Engineer: The target is a GYD domain-containing protein from Hyphomicrobiales: MSKYLITGTTTPEFASAMLSKPQNRFDVAKPFFDQVGVEIIEIFYTSGSAPNMFMICSGDSDAKVEALTNITYATGTYRDLSWSRIYSAQEYKEMFEYGHKIMDGYVSALAASEG

The starting design is a 94-residue minibinder: SLERERARLERELARERRELARLAKEAAKLAKGFLDEWAEIQKELGDSPEGEARKDQAVLDFLEDSKDVLGKMREQHDKIDAVRAQIAEVDARS

Modelled complex:
């Protein structure tokens, strides 16, 4: 299972709709995300700057996350909406440990060819 | 005048917002079709290997089928942002 960060900027139309009929966007979106096999972990909004919506979710398919992001975008309530894979600090370290291993081998091959 | 320029920009904003709404309606039809197809596959095949393969294909088809209208929506948001910025400029001068 991978973790994803979905990031967006709400429109004035979103604000108007929420003022007219306040709702918990986590509760409303959860059934649709669950249907496709993507678990919403949390949704945060900021009061200050764009982007102002951040959702953390878990799934096993980049394409499914993209589809759900596009469905959400199709509602017209976000000026922009995108996603990225996110990694724990430990996972991120492990990615660099692999790079370090490969880089060392490359440097050693260059040194041998010059020697 | 600034009044006439603001009125022109408001009419332009209204036109561009109507086009965004039309595009959003088009995109929503595609999204509904995808979710309906997913539900039908789930009902017929569940989480079987064939069911999962068909759901995966439905996702890829939706991504392909929707990309043009979603791209146009992104462009439409840029147009709306530009008009709103011009209105804000006029308001700052008045």
């Amino acid at each position: 299972m991978s973790k994803y960060l979905i990031t967006g900027t709400t429109t004035p139309e979103f604000a108007s709709a929420m003022l007219s009929k306040p709702q918990n966007r986590f509760d409303v979106a959860k059934p649709f995300f669950d249907q496709v096999g993507v678990e919403i972990i949390e949704i945060f909004y900021t009061s200050g700057s764009a982007p102002n919506m951040f959702m953390i979710c878990s799934g096993d398919s980049d394409a499914k996350v993209e589809a759900l992001t596009n469905i959400t975008y199709a509602t017209g309530t976000y000026r922009d909406l995108s996603w990225s894979r996110i990694y724990s600090a430990q996972e991120y370290k492990e990615m660099f440990e692999y790079g370090h291993k490969i880089m060392d081998g490359y440097v050693s091959a260059l040194a041998a060819s010059e020697g | 005048s600034l009044e006439r320029e603001r009125a022109r920009l408001e009419r332009e904003l209204a036109r561009e917002r109507r086009e965004l709404a039309r595009l959003a309606k088009e995109a929503a039809k595609l999204a509904k079709g995808f979710l309906d197809e997913w539900a039908e596959i789930q009902k017929e095949l569940g989480d079987s290997p064939e069911g999962e393969a068909r759901k995966d294909q439905a996702v890829l088809d939706f991504l392909e089928d929707s990309k043009d209208v979603l791209g146009k929506m992104r462009e439409q948001h840029d147009k709306i942002d530009a008009v709103r910025a011009q209105i804000a400029e006029v308001d700052a001068r008045s």

Where do they meet?

Analyst: Mostly along the target helix running through Ala63, Ala67, Asn70, Ile71, Tyr73 and Ala74. Two binder helices cover it, also reaching the target's Phe32, Gln35 and Val36 and forming salt bridges with its Glu13 and Arg79. All structures and binding changes here come from computation, not measurement.

Engineer: Is Leu70Glu, in the binder's second helix, harmful or helpful to the complex?

Analyst: Harmful, by prediction. Leucine lies against the target's Asn70 and Ala74, while glutamate keeps only Asn70. A charge is probably costly to bury on this partly nonpolar surface. The starting design remains the baseline.

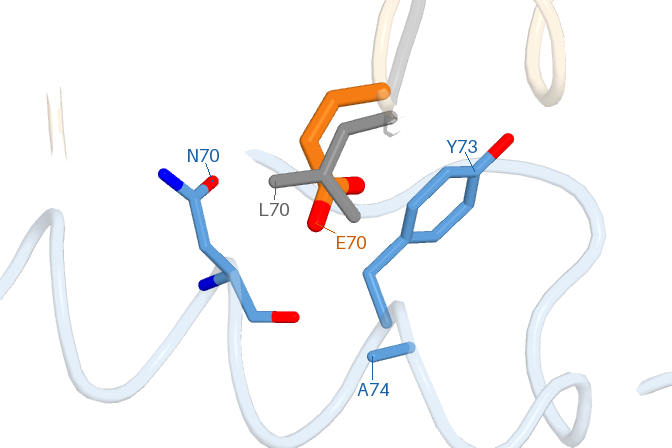
Leu70Glu beside target Asn70, Tyr73 and Ala74, with the old side chain gray, the new one orange and target residues blue. Only one of the repeated predictions is pictured each time, with dashes for its possible hydrogen bonds; the text follows the consensus of the predictions, so the two can differ.

Engineer: Does Ala28Glu, in the first helix, do anything to binding at all?

Analyst: Yes, it is predicted to strengthen it. Alanine only grazes the target's Ala74, whereas glutamate rests against both Ala74 and Thr75. No salt bridge appears, so the benefit probably comes from its longer reach. This candidate becomes the baseline.

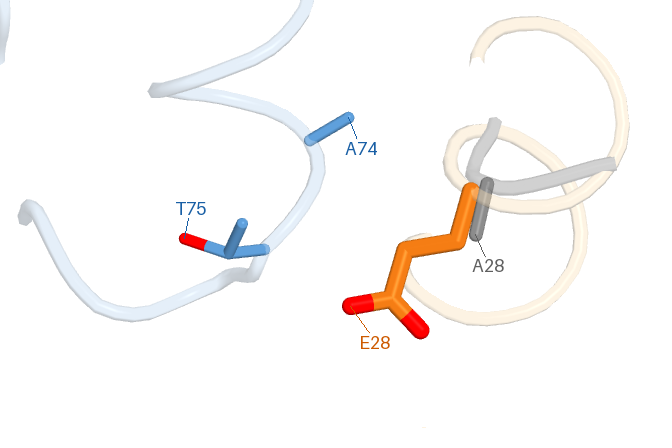
Ala28Glu with target Ala74 and Thr75.

Engineer: Does Leu63Ile, in the second helix, weaken or strengthen binding?

Analyst: It strengthens modelled binding. Both side chains meet the target's Ala63, Glu66 and Ala67, and the binder's Met73 actually loses touch with target Tyr73, so the contacts don't explain the gain. Ile63 joins Glu28 in the baseline.

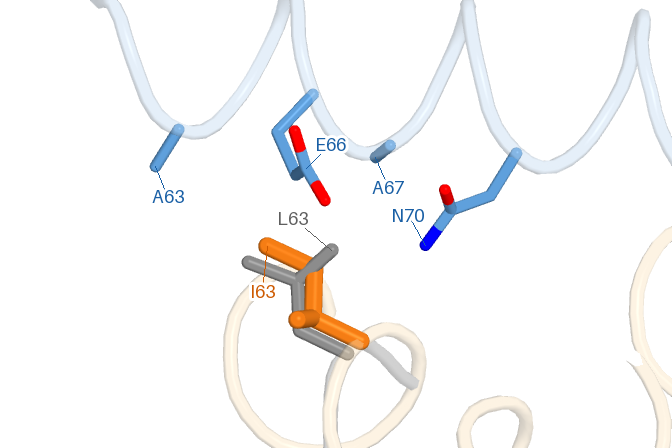
Leu63Ile with target Ala63, Glu66, Ala67 and Asn70.

Engineer: Is Leu35Phe, in the first helix, harmful or helpful?

Analyst: Neither; the prediction is roughly neutral. Phenylalanine keeps leucine's hydrophobic contacts with the target's Phe32 and Ile71, and leans on Gln35 where there was a backbone hydrogen bond. The ring seems to fit without adding much, so leucine stays.

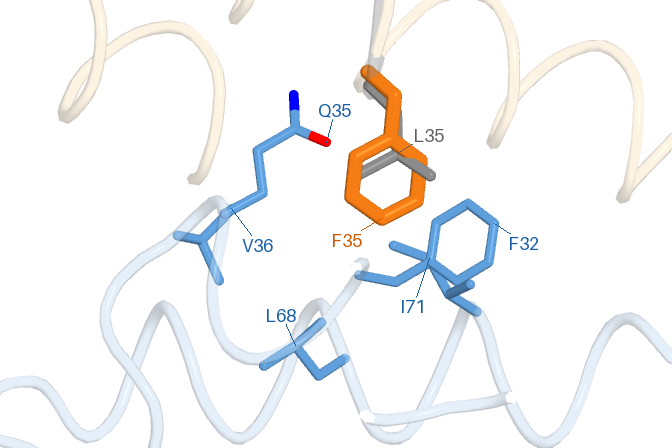
Leu35Phe among target Phe32, Gln35, Val36 and Ile71.

Engineer: Does Met73Trp, in the second helix, affect binding at all?

Analyst: Yes, predicted binding weakens sharply. Methionine rests on the target's Ala74, but with tryptophan the binder can't be placed reliably. A large, rigid ring may not fit where a flexible chain does. Methionine stays.

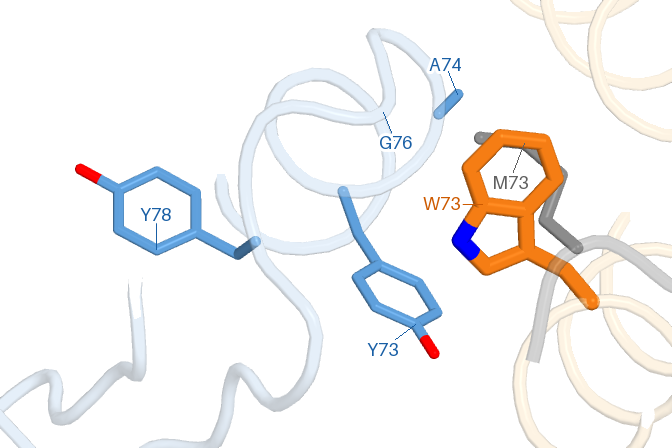
Met73Trp near target Tyr73, Ala74, Gly76 and Tyr78.

Engineer: Does His77Asp, one turn along, weaken or strengthen binding?

Analyst: It greatly weakens computed binding. Histidine hydrogen-bonds to the backbone of the target's Tyr78 and lies against Arg79; the aspartate candidate has no trustworthy bound arrangement. An acid near arginine sounds attractive, but this shorter side chain probably can't replace the ring and its hydrogen bond. Histidine stays.

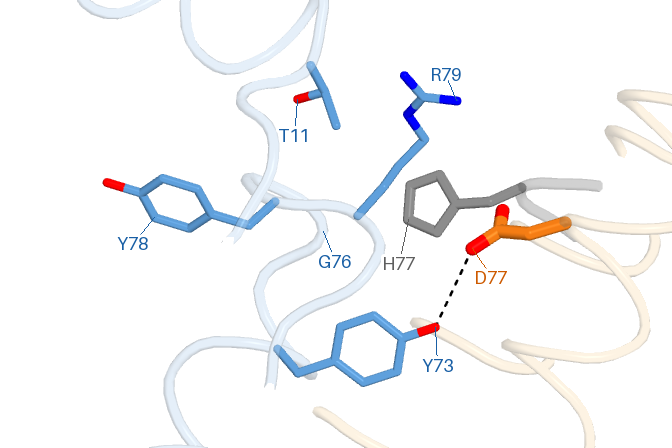
His77Asp near target Tyr73, Tyr78 and Arg79.

Engineer: Is Ala24Ser, in the first helix, harmful or helpful?

Analyst: Helpful, the predictions say. Alanine just brushes the target's Ala74, Thr75 and Gly76, while serine hydrogen-bonds to the backbone of Ala74 and Thr75. Carbonyls at a helix end often lack partners, which likely suits a small hydroxyl. The baseline now carries Ser24, Glu28 and Ile63.

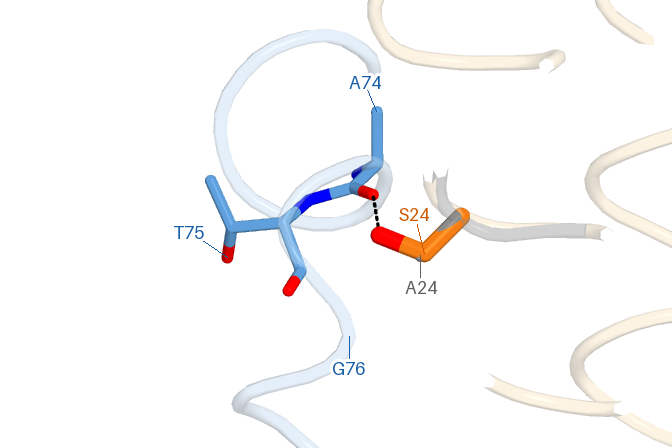
Ala24Ser with target Ala74, Thr75 and Gly76.

Engineer: Does Trp38Tyr, further along that helix, do anything to binding?

Analyst: Not really, it's predicted to be neutral. Tryptophan touches the target's Gln35, Val36 and Lys64 and hydrogen-bonds to the Gln35 backbone. Tyrosine gives up Lys64 and bonds to the Val36 backbone instead, apparently an even trade. Tryptophan stays.

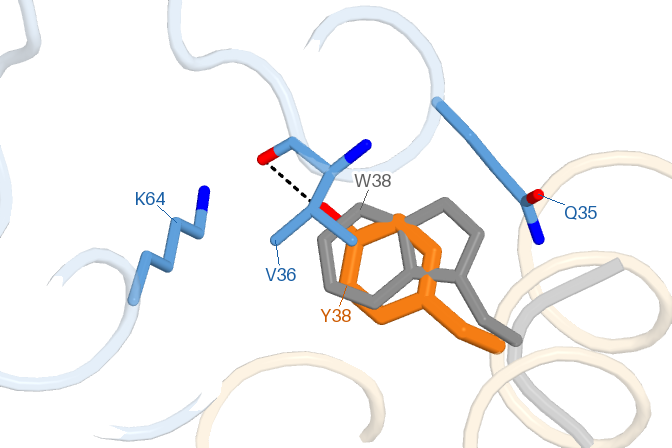
Trp38Tyr with target Gln35, Val36 and Lys64.

Engineer: Does Met73Ile weaken or strengthen binding?

Analyst: Neither; modelled binding is steady. The contact shifts from the target's Ala74 to its Tyr73. Set beside the tryptophan result, this suggests the position accepts medium-sized hydrophobic side chains but not great bulk. The baseline is unchanged.

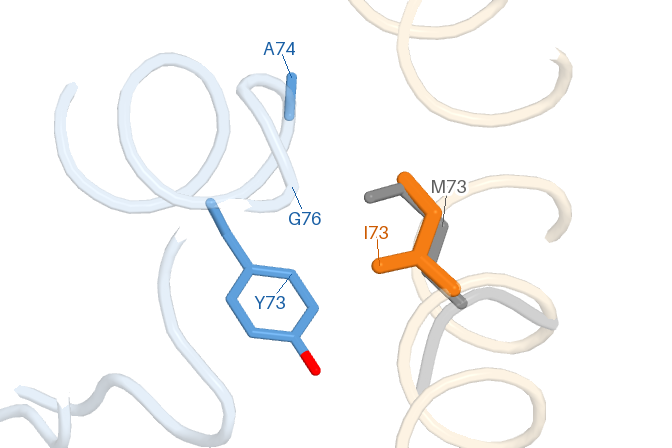
Met73Ile near target Tyr73, Ala74 and Gly76.

Engineer: Is Leu70Asn harmful or helpful?

Analyst: Neither, as computed. Leucine here touches the target's Asn70, Tyr73 and Ala74; asparagine keeps Tyr73 and hydrogen-bonds to target Asn70. Other contacts reshuffle: the binder's Ser66 loses its bond to that same residue, while its Arg74 gains a backbone bond to Tyr73. Since a neutral amide is tolerated, glutamate's trouble may be charge or length rather than polarity. Leucine stays.

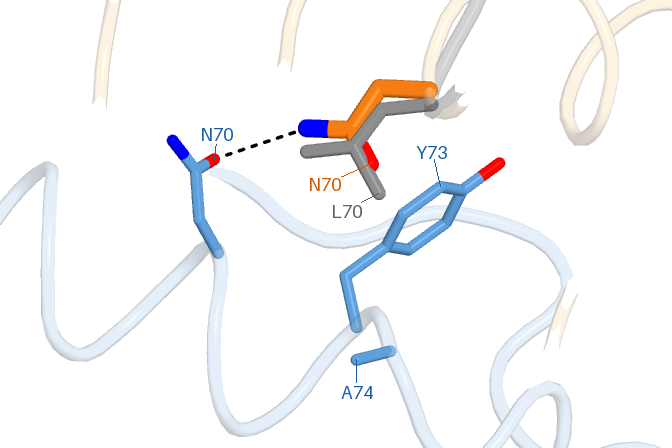
Leu70Asn with target Asn70, Tyr73 and Ala74.

Engineer: Does Ala27Thr, in the first helix, do anything to binding?

Analyst: Yes, it weakens predicted binding severely. Threonine still meets the target's Ala74, as alanine does, but the binder's Glu28 loses Thr75, its Leu70 loses Ala74 and its Ser66 loses the bond to Asn70. The extra bulk probably wedges the surfaces apart. Alanine stays.

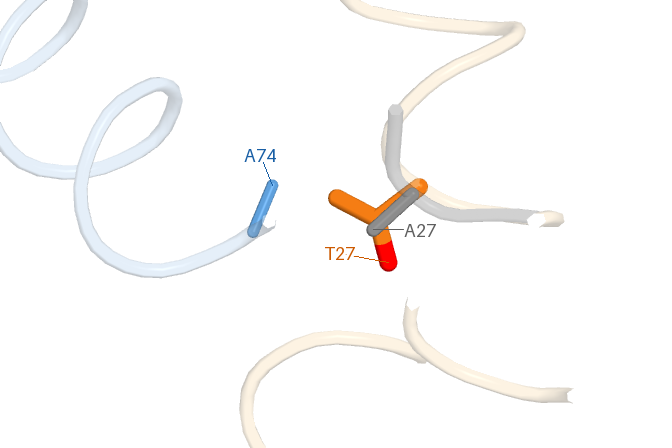
Ala27Thr against target Ala74.

Engineer: Does Leu35Val weaken or strengthen binding?

Analyst: It weakens it in the model. Valine keeps the target's Phe32 but loses Ile71 and the backbone bond to Gln35. The binder's Trp38 also loses its Gln35 bond and Lys64 contact. Valine seems too short for a patch that leucine and phenylalanine both span, so leucine stays.

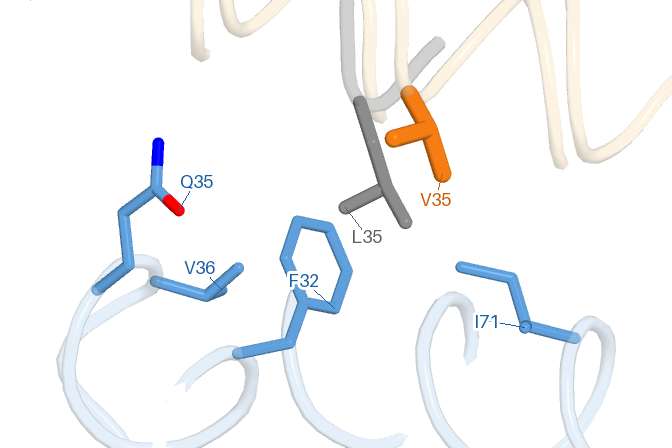
Leu35Val among target Phe32, Gln35, Val36 and Ile71.

Engineer: Is Trp38His harmful or helpful?

Analyst: Neither; it's computed as roughly neutral. Histidine still touches the target's Gln35 but drops the hydrogen bond, Val36 and Lys64, while the binder's Phe34 shifts from Ala67 to Val36. Tryptophan's extra contacts appear dispensable, though the baseline keeps it.

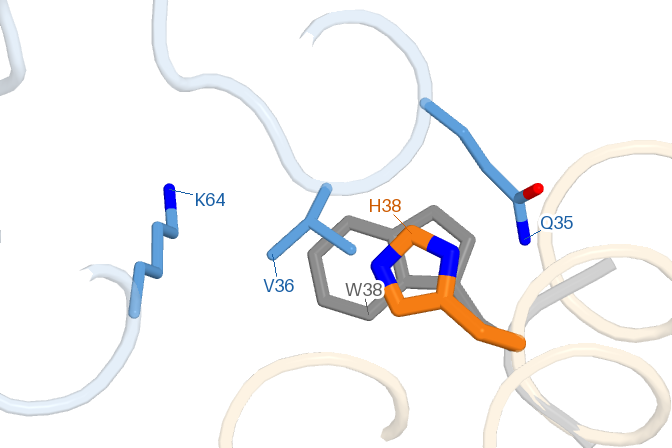
Trp38His near target Gln35, Val36 and Lys64.

Engineer: Does Arg74Met, in the second helix, change binding at all?

Analyst: Not really, the predicted effect is neutral. Both side chains lie against the target's Tyr73, which suggests the contact doesn't need a positive charge. The baseline keeps arginine.

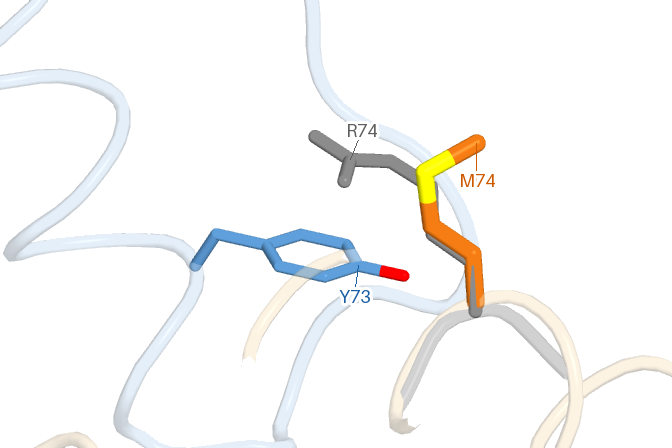
Arg74Met beside target Tyr73.

Engineer: Does Ala27Ile weaken or strengthen binding?

Analyst: It weakens expected binding drastically. Alanine's close contact with the target's Ala74 gives way to a complex too uncertain to describe. Polar threonine and nonpolar isoleucine both fare badly, pointing to size or branching as the problem. Alanine stays.

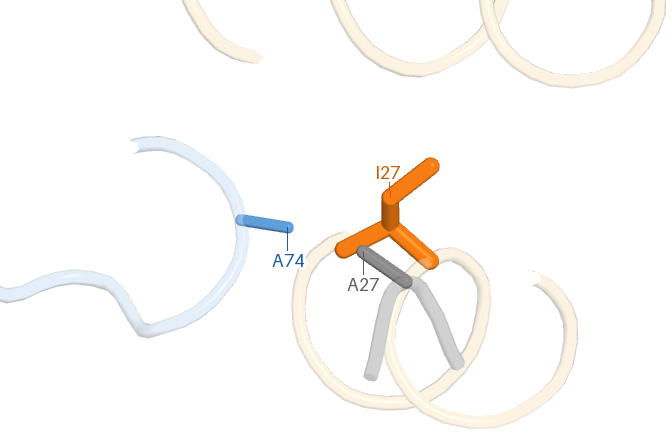
Ala27Ile near target Ala74.

Engineer: Is Ser24Gly harmful or helpful?

Analyst: Harmful, by prediction. The hydrogen bonds to the target's Ala74 and Thr75 backbone vanish, leaving a faint touch on Ala74, and the binder's Glu28 loses Thr75. With alanine and glycine both behind serine, the hydroxyl looks responsible, though glycine may also loosen the helix. Serine stays.

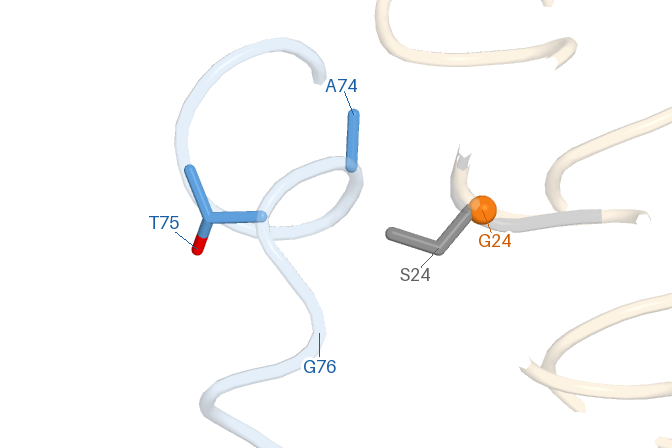
Ser24Gly with target Ala74, Thr75 and Gly76.

Engineer: Does Arg74Val do anything to binding?

Analyst: Not really, it's neutral in the model. Even short valine keeps arginine's contact with the target's Tyr73, so length seems to matter as little as charge. The baseline is unchanged.

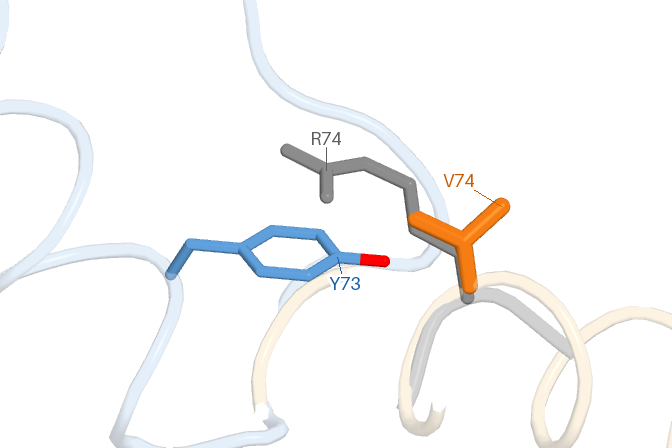
Arg74Val beside target Tyr73.

Engineer: Does Ser66His, in the second helix, weaken or strengthen binding?

Analyst: It weakens computed binding by a wide margin. Serine hydrogen-bonds to the target's Asn70, but with histidine no dependable docking emerges. The Leu70Asn candidate loses that bond at no net cost, so crowding by the ring is the likelier cause. Serine stays.

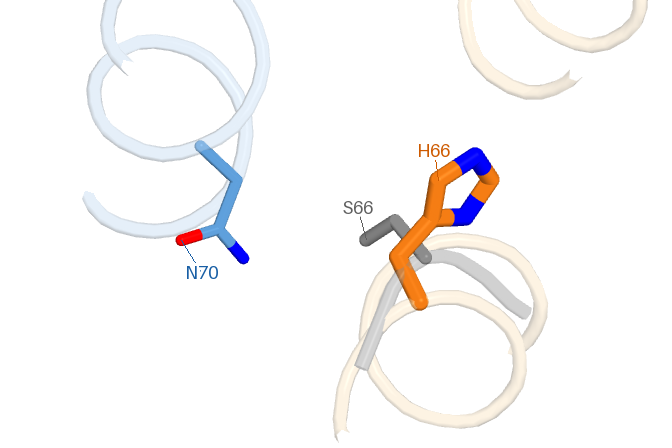
Ser66His near target Asn70.

Engineer: Is Leu60Val, earlier in that helix, harmful or helpful?

Analyst: Neither; predicted binding hardly moves. Leucine only skims the target's Ala63 and valine makes no lasting contact, so there seems little to lose. Leucine stays.

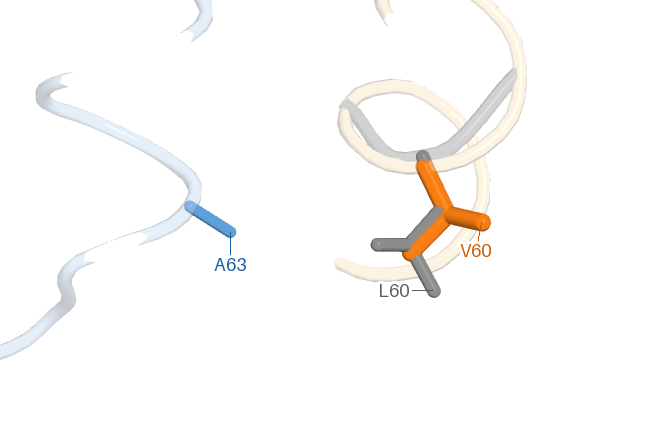
Leu60Val near target Ala63.

Engineer: Which design comes out best overall?

Analyst: The one carrying Ala24Ser/Ala28Glu/Leu63Ile, which is predicted to bind far better than the start, with a confidently modelled interface. Its sequence is: SLERERARLERELARERRELARLSKEAEKLAKGFLDEWAEIQKELGDSPEGEARKDQAVLDFIEDSKDVLGKMREQHDKIDAVRAQIAEVDARS

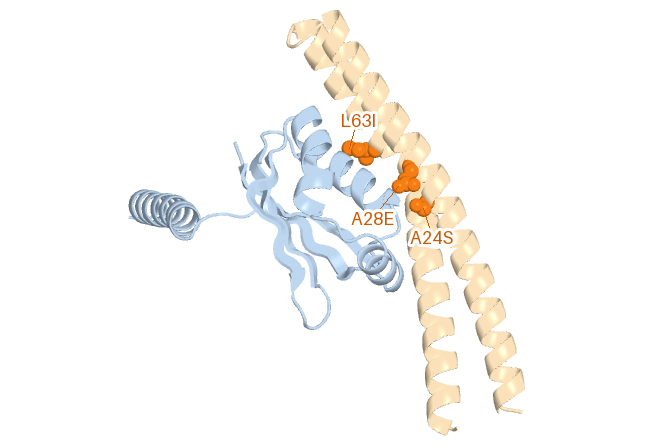
The final complex, with the target pale blue, the binder pale orange and the side chains that differ from the start as orange spheres.

Engineer: What does this target want from a binder?

Analyst: The predictions favor a close fit around the target's Asn70 to Thr75. On the binder, that means alanine at 27, serine at 24 to bond with the backbone, serine at 66 facing Asn70, and glutamate's reach at 28. They also favor isoleucine over leucine at 63, a hydrophobic side chain at 35 long enough to span the target's Phe32 and Ile71, and histidine at 77 against its Tyr78 and Arg79.

The binder's Ala31, Phe34, Val59 and Phe62 supply further hydrophobic contact, and its Arg17, Asp81 and Arg84 form the salt bridges, though no candidate tests these. Binder positions 38, 60 and 74 tolerate the substitutions tried, while 70 accepts leucine or asparagine and 73 methionine or isoleucine. The predictions argue most strongly against added bulk at 27, 66 or 73 and aspartate at 77, and also against glutamate at 70, valine at 35 and losing the hydroxyl at 24.